# Designing a minibinder against a Methanobrevibacter rubredoxin-like protein

The site on this rubredoxin-like domain-containing protein from Methanobrevibacter poses a mixed chemical problem. Its strands offer backbone hydrogen bonds and hydrophobic side chains, while the adjoining loops carry cysteines and aspartates. A binder must cover the nonpolar surface without leaving buried polar groups unpartnered.

Target sequence: MSKYSLFLCDNCDFQYEHVDRVFYFNEDLTEINEEALMIMTSRAKTASLISGFILVWYCPHCKEFVTEYDLTDNKSDLSINEVEQLIRKVSKHENIIFFLEIVGEDGIHQGPYNAYRKCGKCGNVVDSIWNFDKCPACNKGKLHLVDKFIFD

Starting binder, 88 residues: GLEIEVLLFPEDEDTVLVYITVKDLDTGEEESFSKRVSKEEAEEIVKKFDVSSENLELVFKYTNGDYLRMLFRNKKSGEYFVLKKKLN

Predicted structure:
């Protein structure tokens, strides 16, 4: 709960609330659940055959967030391609990319599958909201990180 | 500079109506905000403003015609907070 980060643009309506998230499937692989990581000390993620971390990126070209599913901890018999197709079918998000850490044949980690991320729709490079000097929605305002207190 | 006033109106055992008025002393412009909150929230609001009216600065004021959003910074603590209200 205390790990919320809220960003506000000083020139437009853009805002972004960051909370680290995880996902996991139900037993019959028909539904995906997404929860804040601070909640996910739970057995639900540990018991699931398909689970992982969610990262969020922003595409300034499409002006939308990009959801990245980390598939490294796949315990199921499904191939990576099958897991990707499954997630695309049931996910509520429209712009989706996938991350997989690949271990080489000699057992040595080769690092992240992609060193940089590309938008799932347009293919342009995306980035974390923290790295934008200017508001990525209006390209004029500055983003301000604020405490959680909002009198509304 | 800013002139900020916080008024508390207890309504029942656990509810307080809070009014916050912010006046820009350089321009004379004034904005007011109100919300019904718990006693505990009212105490937190008073802390934000009571300690720091002379230490508060307006970082930005934004409106799109439907709502108004003002971001403040406490110069002593470095903390930020937001006042927001619907318009018309």
């Amino acid at each position: 709960m205390s790990k919320y980060s809220l960003f506000l643009c000083d020139n437009c309506d853009f805002q972004y609330e960051h909370v680290d998230r995880v996902f996991y499937f139900n037993e019959d692989l028909t539904e995906i659940n997404e929860e804040a990581l601070m909640i996910m000390t739970s057995r639900a993620k540990t018991a699931s055959l398909i689970s992982g971390f969610i990262l969020v990126w922003y595409c300034p070209h499409c002006k939308e967030f990009v959801t990245e599913y980390d598939l490294t901890d796949n315990k199921s018999d499904l191939s990576i391609n099958e897991v990707e197709q499954l997630i695309r079918k049931v996910s509520k998000h429209e712009n989706i990319i996938f991350f997989l850490e690949i271990v080489g044949e000699d057992g040595i980690h080769q690092g992240p599958y992609n060193a940089y991320r590309k938008c799932g729709k347009c293919g342009n490079v995306v980035d974390s909201i923290w790295n934008f000097d200017k508001c990525p929605a209006c390209n004029k305002g500055k983003l301000h990180l604020v405490d959680k207190f909002i009198f509304d | 500079g800013l002139e900020i006033e916080v008024l508390l109106f207890p309504e029942d055992e656990d509810t307080v109506l809070v009014y916050i008025t912010v006046k820009d002393l350089d321009t004379g412009e004034e904005e007011s905000f109100s919300k019904r909150v718990s006693k505990e929230e009212a105490e937190e609001i008073v802390k934000k403003f009571d300690v720091s009216s002379e230490n508060l600065e307006l970082v930005f004021k934004y409106t799109n015609g439907d709502y108004l959003r003002m971001l403040f910074r406490n110069k002593k603590s470095g903390e930020y907070f937001v006042l927001k209200k619907k318009l018309n």

The site spans target residues 6–15 and 144–152. The starting binder pairs its sixth strand with target Phe149 and Phe151, while its fourth and fifth strands face the target loop around Cys12. Each candidate is made from, and compared with, the best design so far, called the template. All structures and effects described here are model predictions, untested by experiment.

## The paired strands and neighboring loop

Ile20→Leu/Phe60→Asn/Lys84→Phe gives a better predicted binder and becomes the template. Lys84 lay against target Asp152; Phe84 covers target Lys148 and Ile150, a suitably nonpolar setting for a ring. Asn60 trades packing on target Asp10 and His144 for a hydrogen bond to the Cys9 backbone, while Leu20 only grazes target Phe151. The pose shifts, with binder Ser34 gaining backbone pairing to target Asp152 and binder Lys48 a salt bridge to Asp147. No single change can be credited.

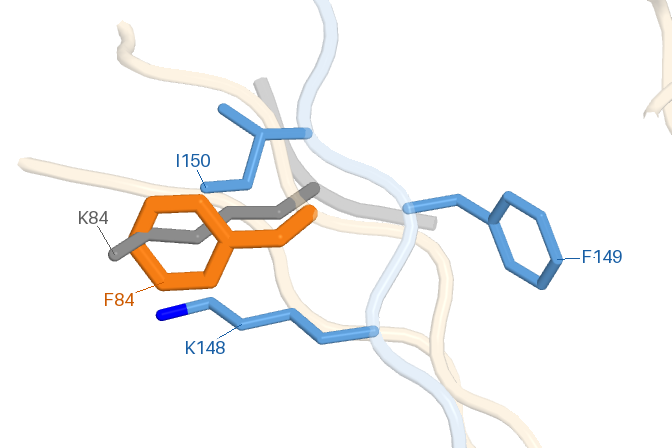
Lys84→Phe near target Lys148, Phe149 and Ile150, with the old binder laid onto the new pose (old side chain gray, new orange, target blue). Throughout, dashed lines are the polar contacts of just the one model drawn; the text follows the consensus of the predictions, so the two can differ.

Arg69→Asn/Tyr80→Val is a much poorer predicted binder, with no dependable placement on the target. Arg69 lay against target Leu8 and hydrogen-bonded to Gln15 and the Asp13 backbone; Tyr80 covered target His144 and Val146. The shorter replacements may lack the necessary reach.

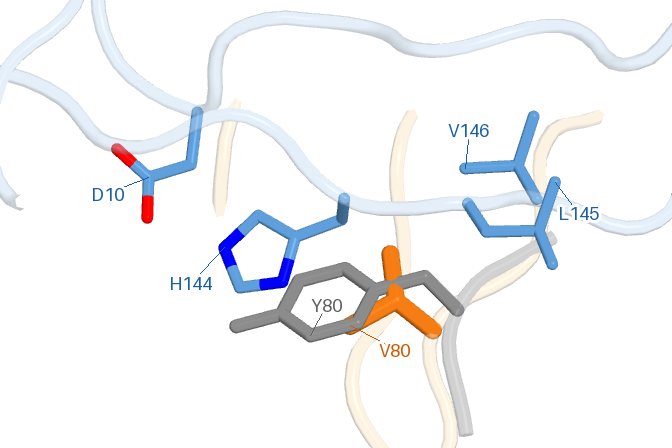
Tyr80→Val near target Asp10, His144, Leu145 and Val146.

Val82→Met alone yields a much poorer predicted binder. Valine fits against target Leu8, Val146 and Lys148 while its backbone pairs with Asp147 and Phe149. The model cannot place the methionine variant reliably, suggesting that this spot needs a compact, strand-favoring residue.

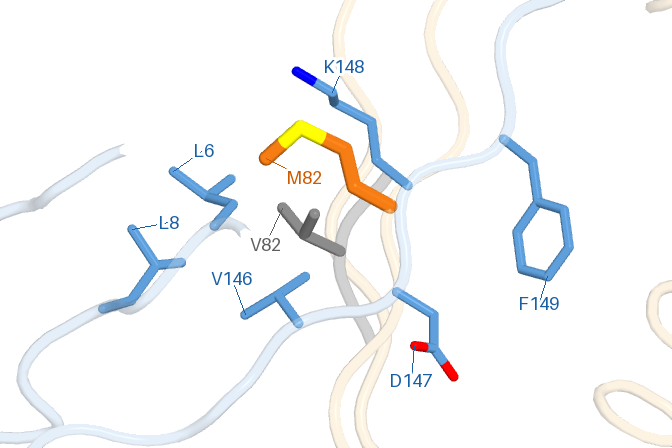
Val82→Met among target Leu6, Leu8, Val146 and Lys148.

Asn64→Thr produces a better predicted binder and is carried forward. Neither residue touches the target consistently, so the effect is probably indirect, perhaps through threonine's preference for strands. Binder Tyr62 gains contact with target Cys12 and a hydrogen bond to the Asn11 backbone, binder Phe84 reaches target Leu6, and binder Glu79 moves away from the like charge of target Asp147.

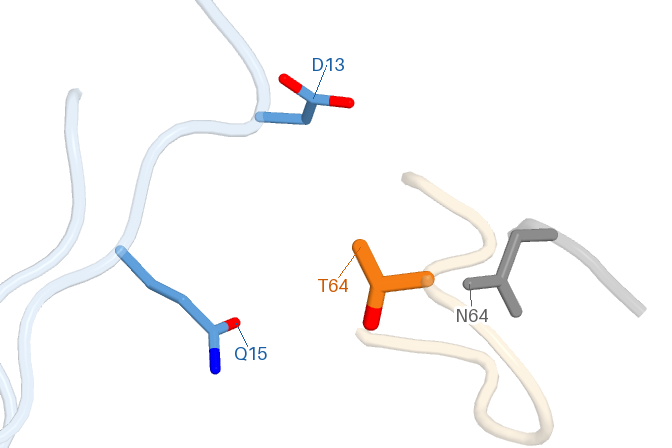
Asn64→Thr near target Asp13 and Gln15, with the old binder laid onto the new pose.

## The helix and the flanking sheet

Glu44→Ile/Arg69→Gln/Tyr80→Leu makes a much poorer predicted binder whose position is uncertain. Glu44 only brushed target Phe149, so the other changes are likelier causes. Glutamine lacks the length and charge that Arg69 brings to the target Cys12 and Asp13 backbone, and leucine cannot reproduce Tyr80's hydrogen bond to target His144.

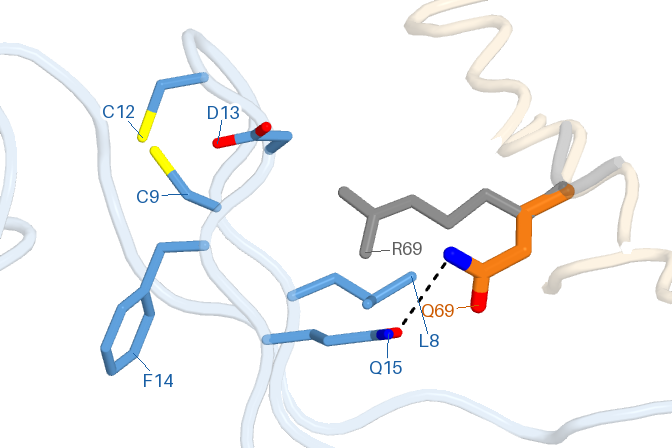
Arg69→Gln near target Leu8, Cys12, Asp13 and Gln15.

With Ser34→Val/Ile45→Lys, the candidate is a much poorer predicted binder. Val34 preserves the backbone pairing with target Asp152. Ile45, however, touched both target Phe149 and Phe151, whereas Lys45 keeps only Phe149. A charge in this aromatic patch is a plausible cause, though it is not tested separately.

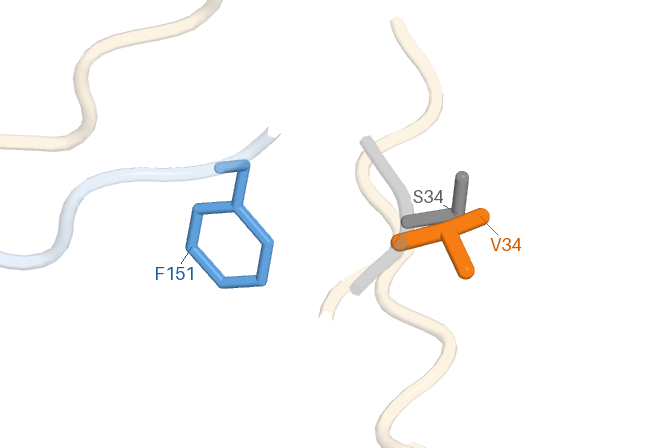
Ser34→Val near target Phe151.

Leu71→Phe/Tyr80→Gln/Phe84→His is also a much poorer predicted binder, and no trustworthy complex emerges. The changes enlarge the residue against target Leu8, remove the ring against His144, and put a more polar ring where Phe84 covered target Leu6, Lys148 and Ile150. Any of these could be responsible.

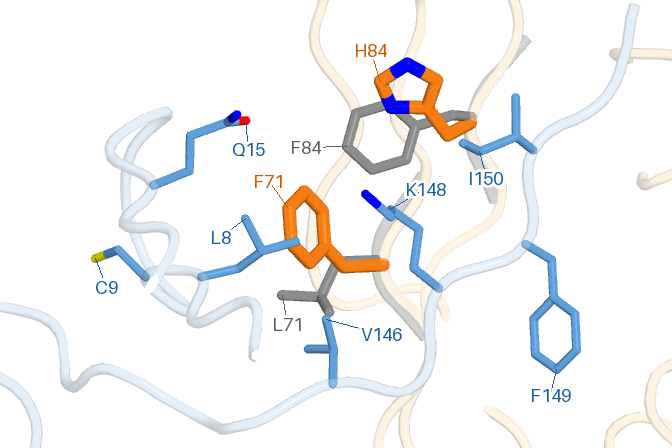
Phe84→His and Leu71→Phe near target Leu8, Val146, Lys148 and Ile150, with the variant laid onto the template's pose.

Ile45→Asn/Leu71→Tyr results in a much poorer predicted binder without a settled binding mode. Asparagine offers little of the nonpolar surface that Ile45 presented to target Phe149 and Phe151, and tyrosine may fit badly where Leu71 met target Leu8.

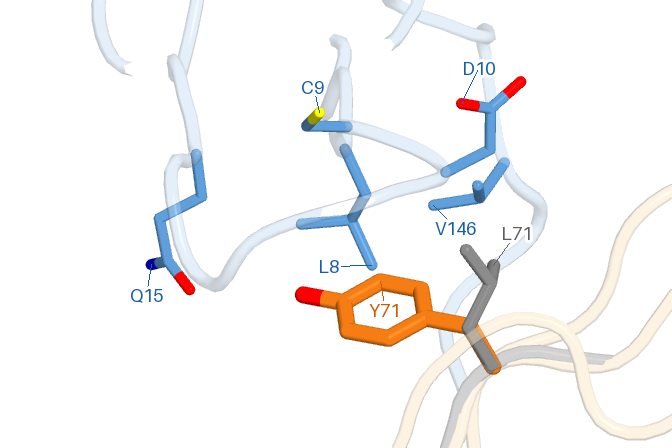
Leu71→Tyr near target Leu8, Cys9 and Val146, with the variant laid onto the template's pose.

Lys48→Phe/Leu71→Ile gives a much poorer predicted binder, again with no reliable placement. Lys48 rested on target Phe149 and formed a salt bridge with Asp147, which phenylalanine cannot do. Isoleucine branches earlier than leucine and may also disturb the fit against target Leu8.

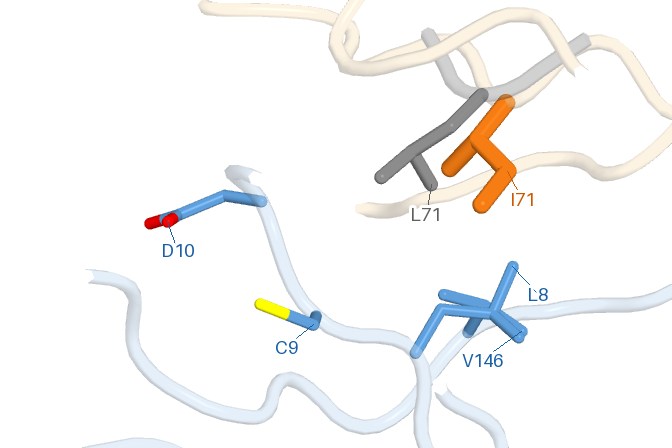
Leu71→Ile near target Leu8, Cys9 and Val146, with the variant laid onto the template's pose.

## The target strand around Asp147

Val82→His is a much poorer predicted binder. It brings a polar ring to the spot where valine met target Leu8, Val146 and Lys148, and the model finds no convincing complex. Since nonpolar methionine fares similarly, size or shape probably matters beyond polarity.

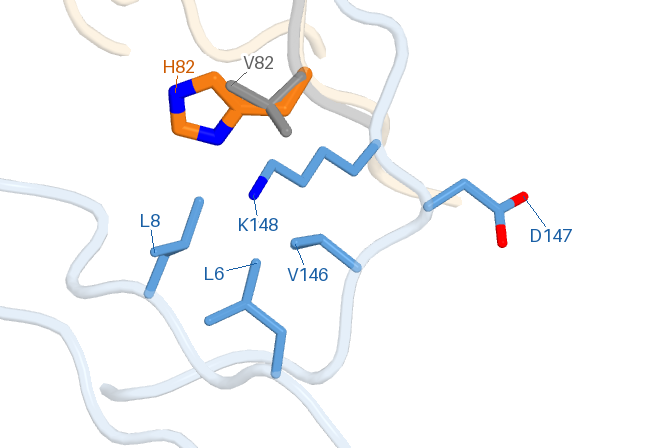
Val82→His among target Leu6, Leu8, Val146 and Lys148.

Combining Lys48→Val/Thr64→Phe/Lys85→Tyr yields a much poorer predicted binder of uncertain orientation. Thr64 had no lasting target contact, and Lys85 only skimmed target Phe151 and Asp152. Losing the charge that paired with target Asp147 is the most evident cost, although the new rings may contribute.

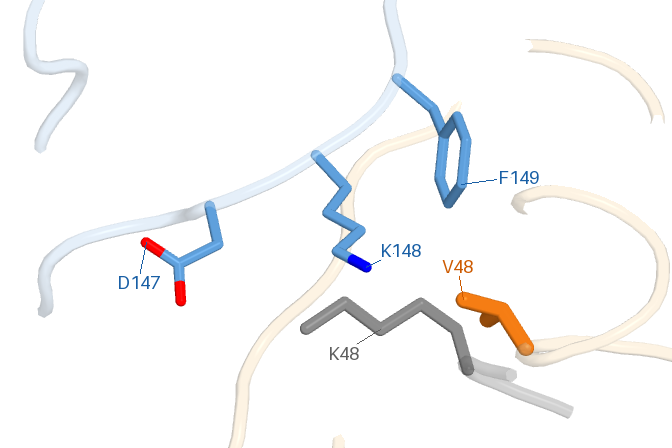
Lys48→Val near target Asp147, Lys148 and Phe149.

Lys48→Ile by itself makes a much poorer predicted binder. Isoleucine touches target Lys148 instead of Asp147 and Phe149, and the salt bridge disappears. Binder Glu44 finds a new one with target Lys148, but binder Phe33, Ser34 and Lys35 lose contacts along target residues 150–152. The lysine at 48 thus appears to help align the interface.

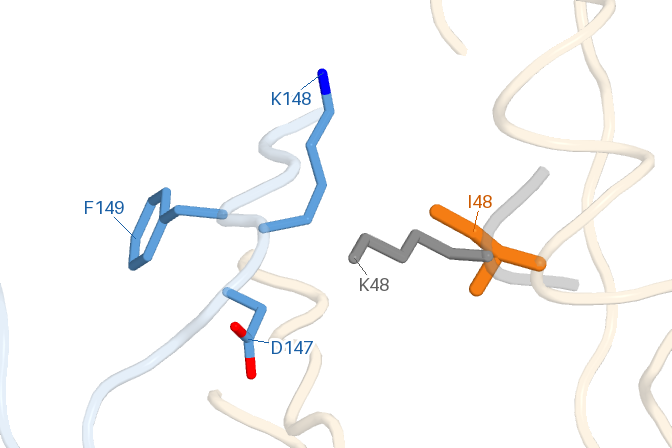
Lys48→Ile near target Asp147, Lys148 and Phe149.

Lys48→Tyr/Tyr80→Leu/Leu83→Val is a much poorer predicted binder that cannot be placed with confidence. It gives up the charge facing target Asp147 and the ring bonded to His144, and shortens the side chain against Phe149. The Lys48→Ile result suggests that the first loss could suffice.

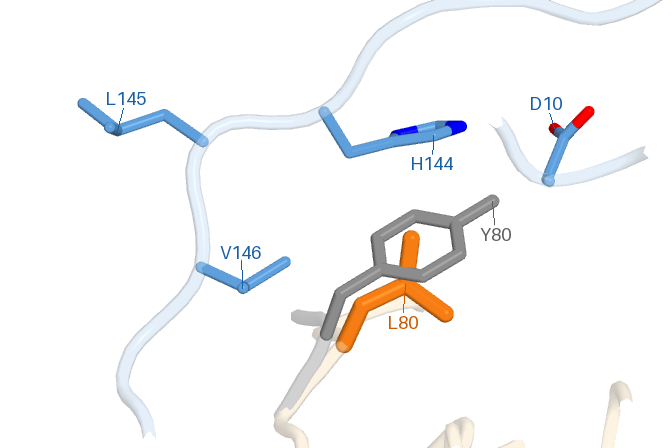
Tyr80→Leu near target Asp10, His144, Leu145 and Val146.

## The cysteine loop and aromatic patch

Tyr62→Lys/Val82→Leu produces a much poorer predicted binder. Lys62 forms a salt bridge with target Asp13 but gives up tyrosine's packing on Cys12 and Asp13 and its hydrogen bond to the Asn11 backbone. Leu82 keeps the strand pairing yet loses target Val146. Binder Arg69 and Leu71 leave target Leu8, and binder Asn60 releases the Cys9 backbone, so the new ion pair accompanies an apparently looser fit.

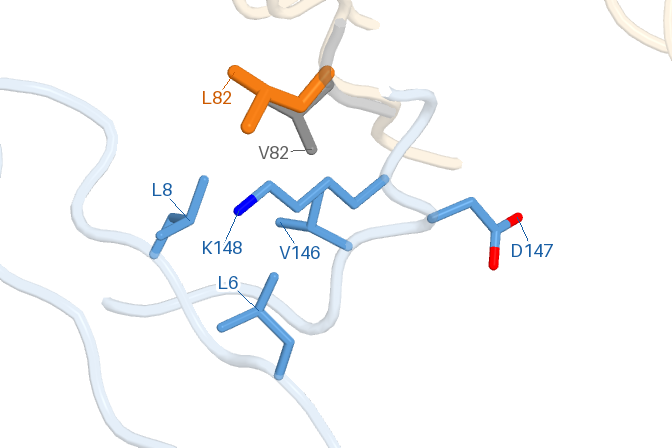
Val82→Leu among target Leu6, Leu8, Val146 and Lys148.

Asp14→Glu/Tyr62→Phe is a better predicted binder and becomes the template. Binder position 14 lies in a loop and has no stable target contact in either form. Phe62 still covers target Cys12 and Asp13 but lacks the hydrogen bond to the Asn11 backbone, which therefore seems dispensable. The contacts do not explain the gain, and either change could supply it.

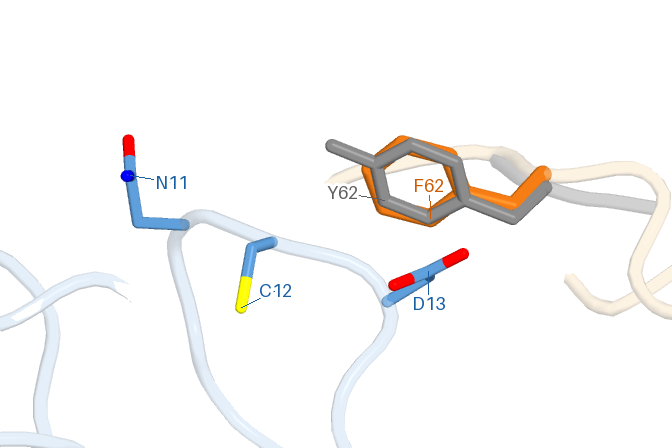
Tyr62→Phe beside target Asn11, Cys12 and Asp13.

Phe62→His gives a poorer predicted binder. Histidine retains contact with target Cys12 and Asp13, but binder Lys86 loses its backbone pairing with target Phe151. The smaller, more polar ring may seat less well against the loop.

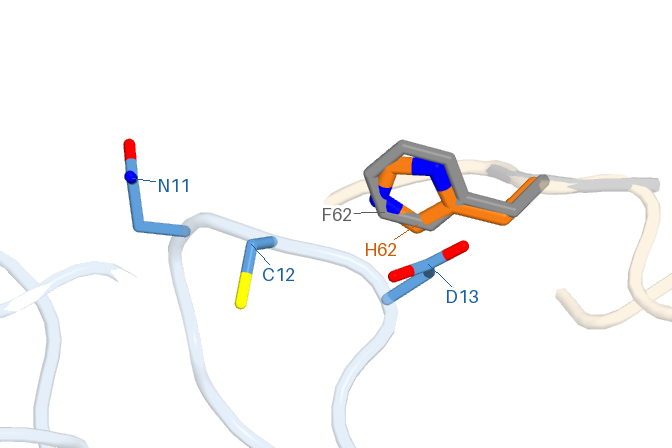
Phe62→His beside target Asn11, Cys12 and Asp13.

Leu83→Tyr makes a much poorer predicted binder. Leucine rested on target Phe149, whereas tyrosine meets Ile150. Binder Phe84 now touches target Phe151, but binder Phe33, Ser34 and Lys35 lose their contacts with target residues 150–152. The bulky ring probably disrupts the fit around the aromatic patch.

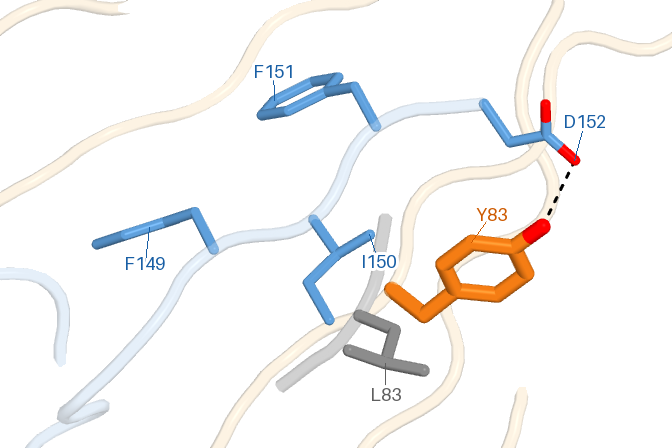
Leu83→Tyr near target Phe149, Ile150, Phe151 and Asp152.

Leu20→Ile/Phe62→Glu is a much poorer predicted binder, with no credible complex. Leu20 touched target Phe151, and isoleucine only alters its branching. Glutamate is the likelier cause, since it replaces the ring on target Cys12 and Asp13 with a charge that Asp13 should repel.

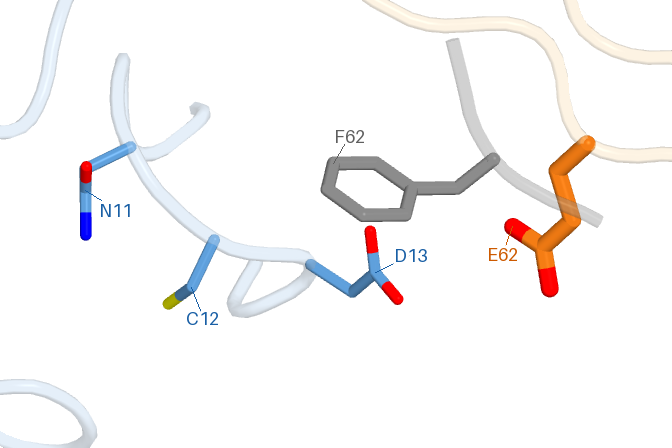
Phe62→Glu beside target Asn11, Cys12 and Asp13.

## What the target asks of a binder

The best design carries Asp14→Glu/Ile20→Leu/Phe60→Asn/Tyr62→Phe/Asn64→Thr/Lys84→Phe. It is a much better predicted binder than the starting design, and its interface is modelled with confidence.

Its sequence: GLEIEVLLFPEDEETVLVYLTVKDLDTGEEESFSKRVSKEEAEEIVKKFDVSSENLELVNKFTTGDYLRMLFRNKKSGEYFVLFKKLN

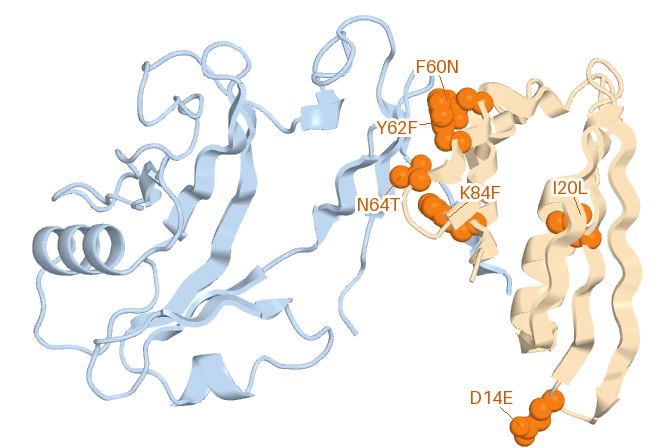
The whole complex, with the target pale blue, the binder pale orange and side chains that differ from the start shown as orange spheres.

The predictions favor a binder strand paired with target Asp147, Phe149 and Phe151. Along it, they favor compact Val82 against target Leu8 and Val146, Leu83 against Phe149, and aromatic Phe84 over Leu6, Lys148 and Ile150. Nonpolar binder residues Leu20, Phe33 and Ile45 surround target Phe151, while Lys48 supplies a positive partner for target Asp147.

At the target's cysteine loop, the predictions favor a nonpolar ring at binder position 62, with Asn60 and Arg69 hydrogen-bonding to exposed backbone and Thr64 nearby. Binder Arg69, Leu71 and Tyr80, which together reach target Leu8, Gln15 and His144, appear worth keeping, though none is changed alone.

The clearest things to avoid are larger residues at binder positions 82 and 83, loss of the charge at 48, and histidine in place of Phe62. Evidence from combined changes also argues against polar residues at 45 and charged ones at 62.